Editing a helical minibinder against TssJ

A phenylalanine on a strand of the target sat in the middle of this site, with leucines and a methionine nearby and charged residues around the rim. The target was TssJ, a lipoprotein of the bacterial type VI secretion system. All structures here were computed, and each ranking came from a prediction of the interface, with nothing measured.

Target sequence: MGWFLSLCLLVAGCATDRRSMLSAQNSEASLEERWGIKVLSIRLSAEGHMIDFRYRVLDPEKAVPLFDRNIKPYLVDEATGAMFTVPEPPKIGALRNTRKPQSERNYFILFANPGRYMQKGKSVTVVVGDFRAEHLVVE

Starting binder, 71 residues: SKIEALIPELMFDYLILQKLKEMLAEVKANPDDMPNAAEQIEELEEMIELMKEEMQDVVKKLEKEMANDDQ

Predicted structure:
Amino acid sequence: MGWFLSLCLLVAGCATDRRSMLSAQNSEASLEERWGIKVLSIRLSAEGHMIDFRYRVLDPEKAVPLFDRNIKPYLVDEATGAMFTVPEPPKIGALRNTRKPQSERNYFILFANPGRYMQKGKSVTVVVGDFRAEHLVVE
Amino acid sequence: SKIEALIPELMFDYLILQKLKEMLAEVKANPDDMPNAAEQIEELEEMIELMKEEMQDVVKKLEKEMANDDQ
Repeated sequence: MGWFLSLCLLVAGCATDRRSMLSAQNSEASLEERWGIKVLSIRLSAEGHMIDFRYRVLDPEKAVPLFDRNIKPYLVDEATGAMFTVPEPPKIGALRNTRKPQSERNYFILFANPGRYMQKGKSVTVVVGDFRAEHLVVE
Repeated sequence: SKIEALIPELMFDYLILQKLKEMLAEVKANPDDMPNAAEQIEELEEMIELMKEEMQDVVKKLEKEMANDDQ
């Protein structure tokens, strides 16, 4: 009585390539989770001479670093690397909110736009210490 | 010269003052769009008054430098 075993069992080791489950850092949800803020707008203002960044605080404890007077915010043009700073008139200090953050309230940071170099439609990053809001499109 | 630096400083201070006035008007016109409207109004009004004082200080510096140049 012949018996055929035709085939070795192939162990297909599908290397389950656990492609890196590295979460892509960069979403608005990531800003909310890590920093407790939601971006509202970034717009040209003052006839193009300023750039107006507005945001809402969702979780004040996470947002505290954005209100640290010792950290100077800046804006980066992502295409050119040009940097834009917050004006700091001597009697006022930086043109940004520095009072203690509160939940569900709106705040601002104003950047100088010398020579009107920043224009509508450009992609920018707002930086405050370790905080980065990337890929914002200027309105 | 110091005069050449002070003129652009005064012009930029004027721009800041006008921007702050625009922001104040925006909050007052649509307070329901700003959950912290009363706080923002108070803060903006304070910043506006301090900017006016800042500009007065720059004008005084200009007057001093112009008097020194007349020697």

The binder laid two helices, joined by a loop, across the target's F108 and its neighbours. Each variant was built on the reference, meaning the best design up to that point, and compared with it.

The first variant, E39D, shortened a helix 2 glutamate that formed a salt bridge with the target's R105. It ranked about the same as the start. The aspartate kept the bridge, probably because the flexible arginine could accommodate a shorter partner. The reference stayed as it was.

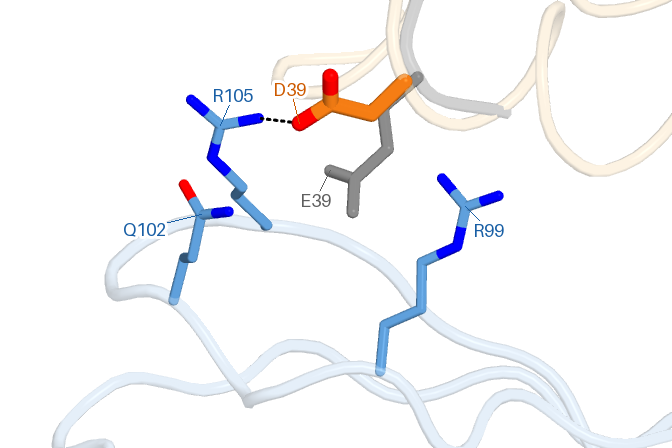
E39D near the target's R99, Q102 and R105, with the old side chain gray, the new one orange and target residues blue. Only one of the repeated predictions is pictured each time, with dashes for its possible hydrogen bonds; the text counts only contacts that most of the models share.

E54I replaced a helix 2 glutamate resting against the target's P90 and K91. The ranking held level. Isoleucine touched P89, P90 and I92 instead, while the binder's E53 formed a salt bridge with K91. This looked like an even exchange of contacts, and the edit was not kept.

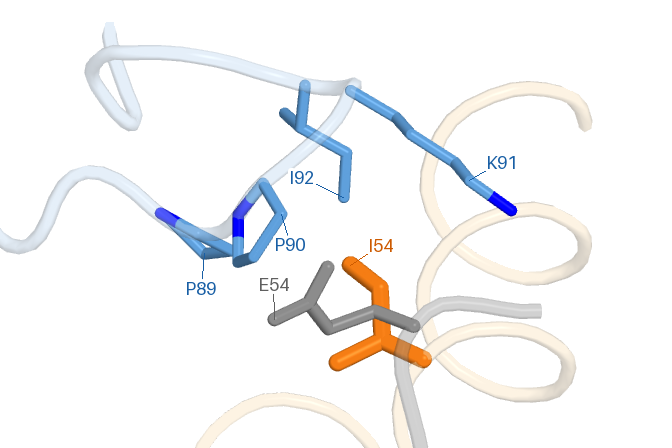
E54I beside the target's P89, P90, K91 and I92.

K19Y/Q40H/M47F changed both helices. The binder's K19 had hydrogen-bonded to the target's S45, paired with D52 and lain against A46, M50 and L110. Q40 had bonded to the backbone of the target's N106, and M47 had contacted I92, L95 and F108. This variant ranked far worse. Tyrosine reached D52, F108 and L110 but lost S45, histidine only grazed the target, and phenylalanine kept just I92. Rigid rings may have fitted poorly where flexible chains had been, though no single edit could be blamed.

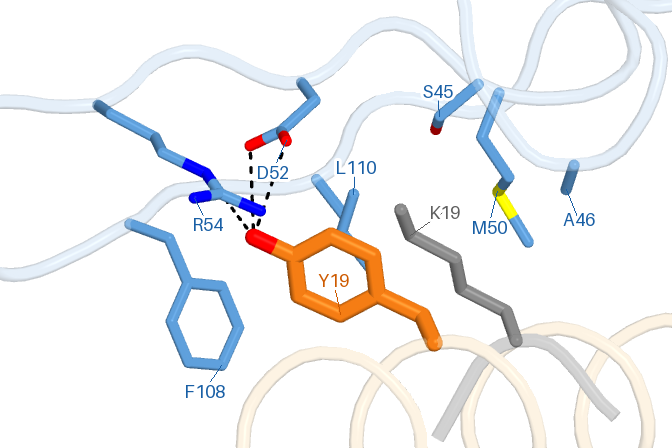
K19Y among the target's S45, M50, D52, F108 and L110.

In M23V/M51W/E53W, the binder's M23 had been touching the target's F108 and L110, M51 had met P89 and I92, and E53 had leaned on K91. The result ranked far worse, and the binder could not be placed reliably, leaving no new contacts to read. Shrinking one hydrophobic contact while adding bulky tryptophans could have spoiled the fit, but that was only a guess.

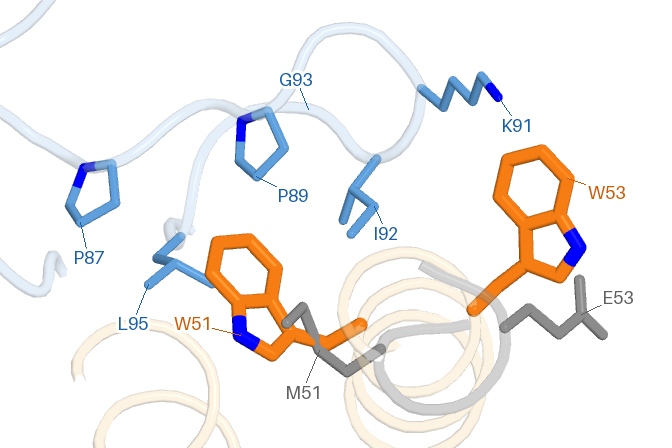
M51W and E53W with the target's P87, P89, K91, I92 and L95.

L20F enlarged a helix 1 leucine that only brushed the target's I92. It ranked neither better nor worse. The ring reached I92, L95 and F108, but the binder's M23 lost L110 and the contacts around the connecting loop rearranged. The gains and losses may have cancelled, and the leucine stayed.

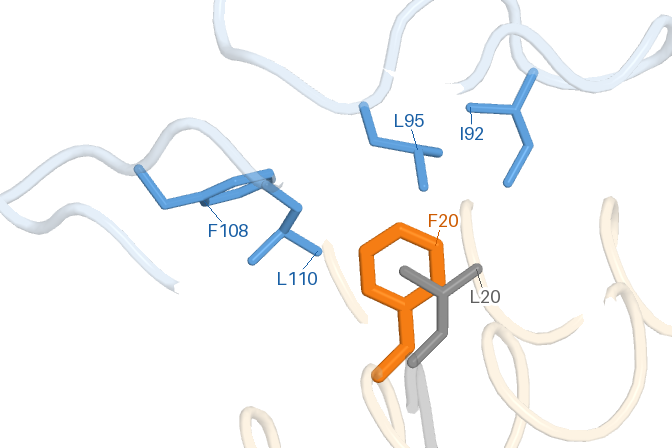
L20F next to the target's I92, L95, F108 and L110.

D57A removed a helix 2 aspartate that formed a salt bridge with the target's K91. The ranking hardly moved. Alanine made no lasting contact, which suggested that this peripheral bridge contributed little, as is common for charge pairs exposed to water. The edit was set aside.

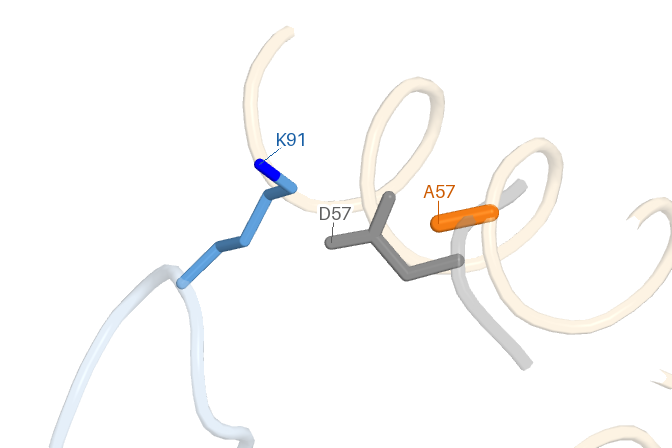
D57A and the target's K91.

K19R kept the positive charge of the binder lysine that bonded to the target's S45 and D52 and lay against A46, M50 and L110. On its own, this edit ranked far worse. Arginine still paired with D52, but it lost the hydrogen bond to S45 and the contacts with A46 and M50. Its broader tip probably fitted badly between these residues, close to the like charge of the target's R54. Charge alone was evidently not enough.

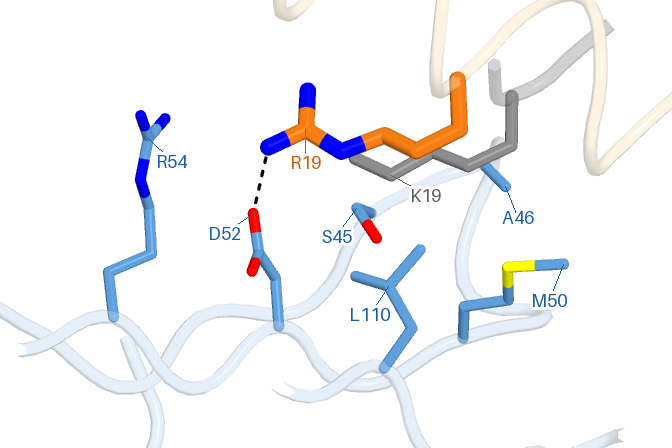
K19R among the target's S45, A46, M50, D52, R54 and L110.

L50F/E53D/E54Y altered a stretch of helix 2. L50 had lightly touched the target's K91 and I92, E53 had rested on K91, and E54 on P90 and K91. Together the edits ranked worse. Phenylalanine settled against I92, aspartate formed a salt bridge with K91, and tyrosine kept only P90. These contacts did not clearly explain the drop, although the added rings may have crowded the target's loop.

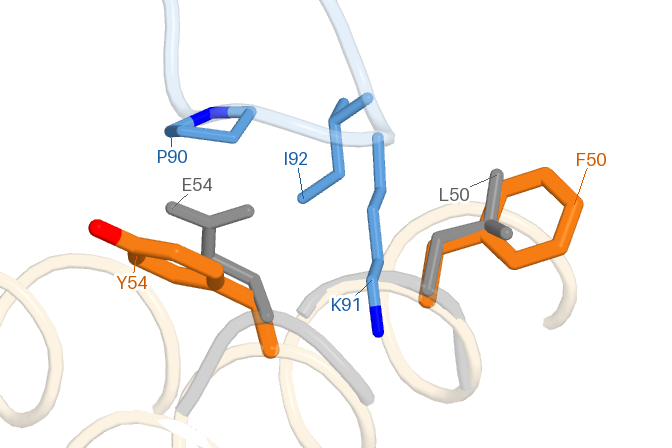
E54Y and L50F facing the target's P90, K91 and I92.

N36G stripped the side chain from a binder loop residue that touched the target's R105 and bonded to the backbone of N106. It ranked level with the reference and was not adopted. Glycine just skimmed R105, and the binder's Q40 also lost its bond to N106, while D39's predecessor in the start, E39, gained one to Q102. The original bonds to N106 therefore seemed replaceable.

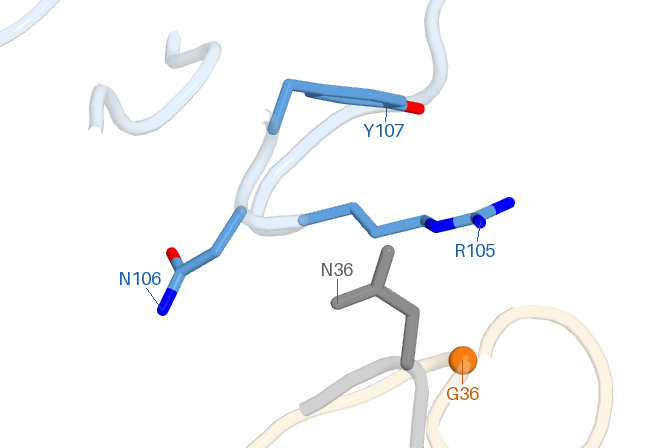
N36G by the target's R105, N106 and Y107.

E42R reversed the charge of a helix 2 glutamate paired with the target's R99. No real change in rank followed. The arginine made no steady contact, and a few contacts elsewhere dropped away. The binder's E46 had also paired with R99, which may have made E42 redundant. The reference was unchanged.

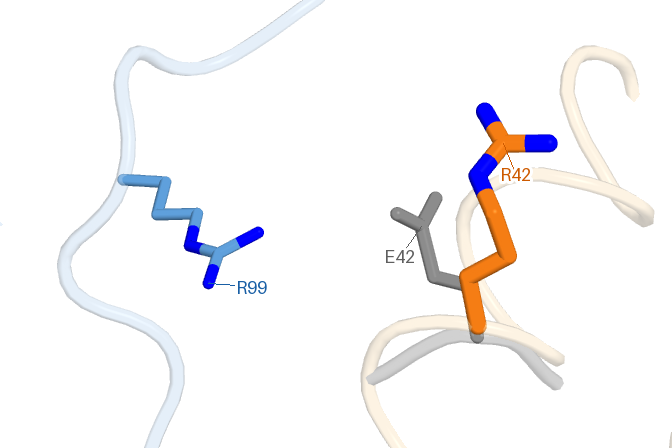
E42R and the target's R99.

Q40A trimmed the helix 2 glutamine that hydrogen-bonded to the backbone of the target's N106. This variant ranked better and became the reference. Alanine itself only brushed R105. The binder's N36 left R105 and N106, both it and E39 bonded to the target's Q102, and the binder's M34 came against R105. A smaller side chain may have let the loop settle more comfortably. However, L20F had produced similar loop contacts without a gain, so they were not the whole explanation.

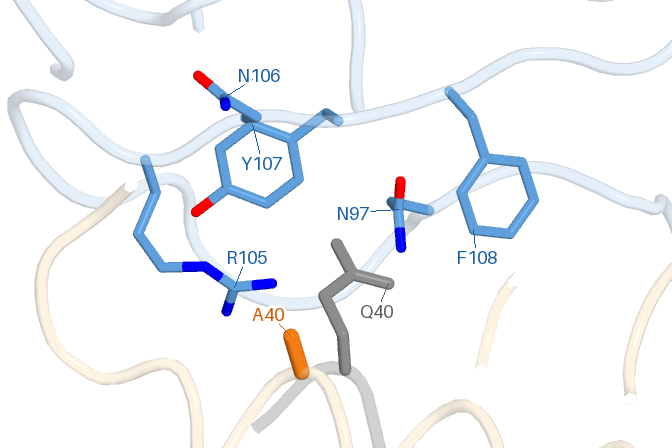
Q40A near the target's N97, R105, N106 and F108.

I16A/M23Q/E43Q was built on that new reference. The binder's I16 had contacted the target's M50 and L95, M23 had covered F108 and L110, and E43 had formed salt bridges with R99 and R105. The variant ranked far worse, with no dependable binding position predicted. Losing hydrophobic surface and a negative charge together was a plausible cause, but their shares could not be separated.

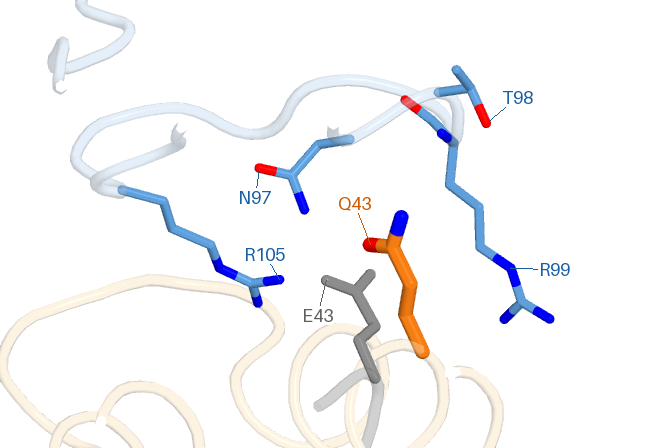
E43Q with the target's N97, T98, R99 and R105.

E53Q neutralized the helix 2 glutamate lying against the target's K91. The two designs ranked alike, so the glutamate stayed. Glutamine made the same contact, suggesting that the charge mattered little here.

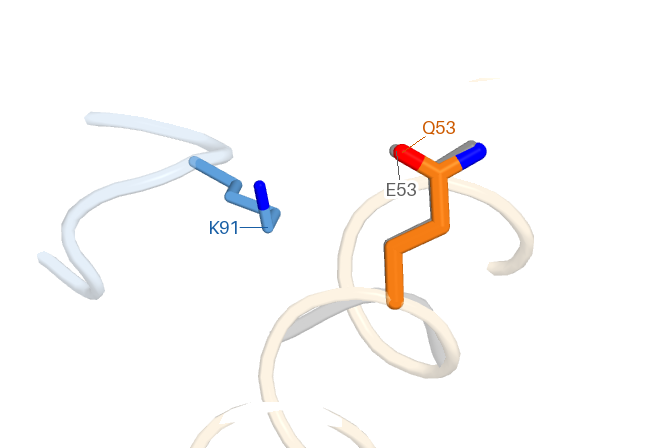
E53Q beside the target's K91.

M23L/E26Y/M34V touched helix 1 and the loop. The binder's M23 had sat on the target's F108 and L110, E26 had paired with R54, and M34 had lain along R105 and N106. The ranking came out far worse. All the new side chains made only glancing contact, and the binder shifted, with its K19 losing contacts to the target's S45, M50 and D52. Disturbing the seat of helix 1 probably contributed. Every variant that changed M23 had fared badly, but always alongside other edits.

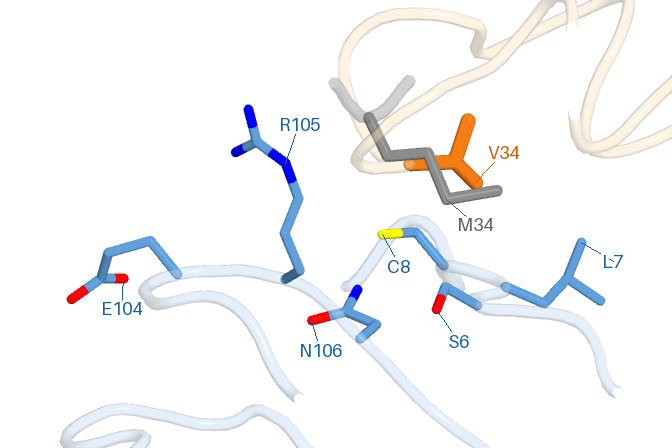
M34V with the target's L7, E104, R105 and N106.

M34Q/P35K/E39D centred on the binder's loop. M34 had contacted the target's R105 and N106, P35 had touched E104, and E39 had bonded to Q102 and paired with R105. The combination ranked better and, with Q40A retained, became the reference. Glutamine kept the old contacts and added a hydrogen bond to the backbone of N106. Lysine formed both a salt bridge and a backbone-to-backbone hydrogen bond with E104, and unlike proline it had a backbone NH to offer. Aspartate kept Q102 but gave up R105. Since E39D alone had been neutral in the starting design, the loop edits were the likelier source of the gain, though neither was tried alone.

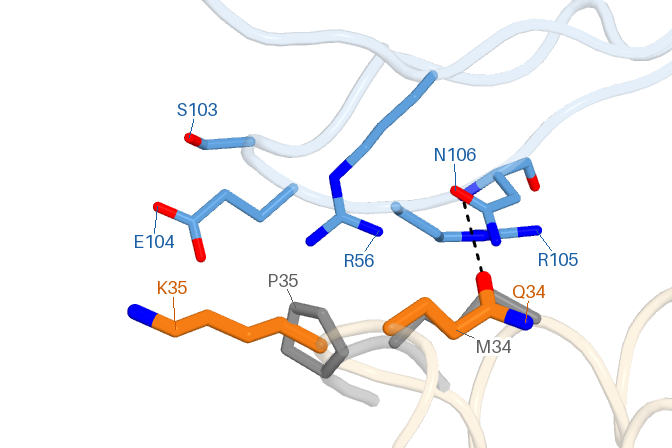
M34Q and P35K along the target's S103, E104, R105 and N106, with R56 also drawn.

In I3V/K19H/E54Q, the binder's I3 had made no steady target contact, K19 had bonded to the target's S45 and D52, and E54 had rested on P90 and K91. The variant ranked about the same and was not kept. Valine stayed clear of the target, histidine hydrogen-bonded to both S45 and D52, and glutamine bonded to the backbone of K91. Lysine and histidine thus shared the bond to S45 that arginine and tyrosine had lacked. Reaching both partners may have mattered more than carrying a charge, although E54Q could have masked a cost.

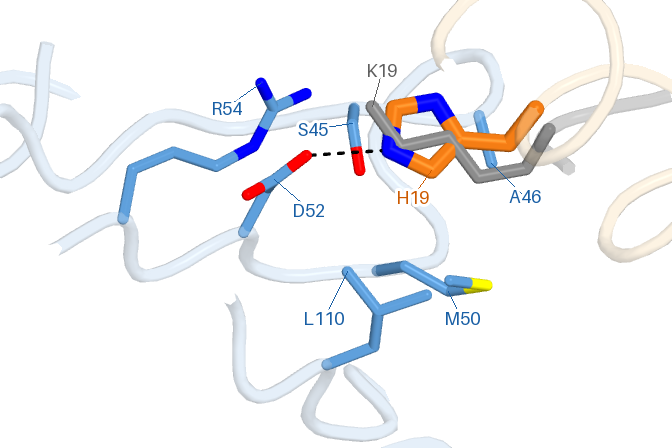
K19H among the target's S45, M50, D52, R54 and L110.

The best design overall carried M34Q/P35K/E39D/Q40A. It ranked better than the start, and its interface was predicted with confidence.

Final sequence: SKIEALIPELMFDYLILQKLKEMLAEVKANPDDQKNAADAIEELEEMIELMKEEMQDVVKKLEKEMANDDQ

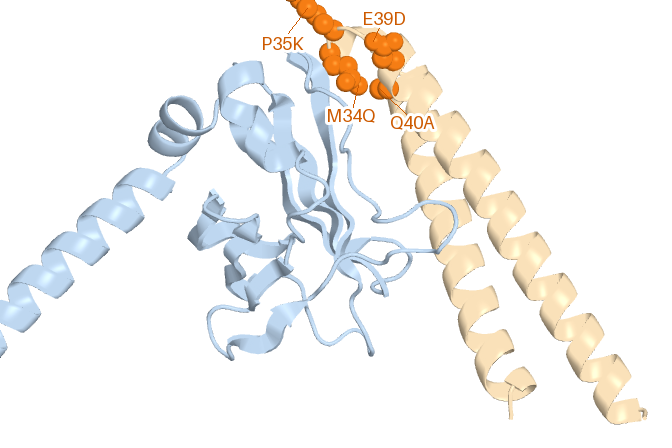
The final complex, with the target pale blue, the binder pale orange and side chains that differ from the start as orange spheres.

Taken together, the predictions favored a hydrophobic centre, with binder positions 12, 16, 23, 44, 47 and 51 covering the target's M50, P87, P89, I92, L95, F108 and L110. Methionines at 23, 47 and 51 and isoleucine at 16 were the safest choices, though these were only changed in groups. Position 19 appeared to need a side chain that could bond to both S45 and D52, as lysine and histidine did.

The predictions also favored alanine at binder position 40 and a polar loop, with glutamine at 34 and lysine at 35 engaging the target's N106 and E104. Glutamates at 26 and 43 remained paired with target arginines, while the charges at 42, 53, 54 and 57 were individually dispensable. The things to avoid were arginine at 19, several bulky rings added at once, and combinations that thinned the hydrophobic cover over F108 and L110.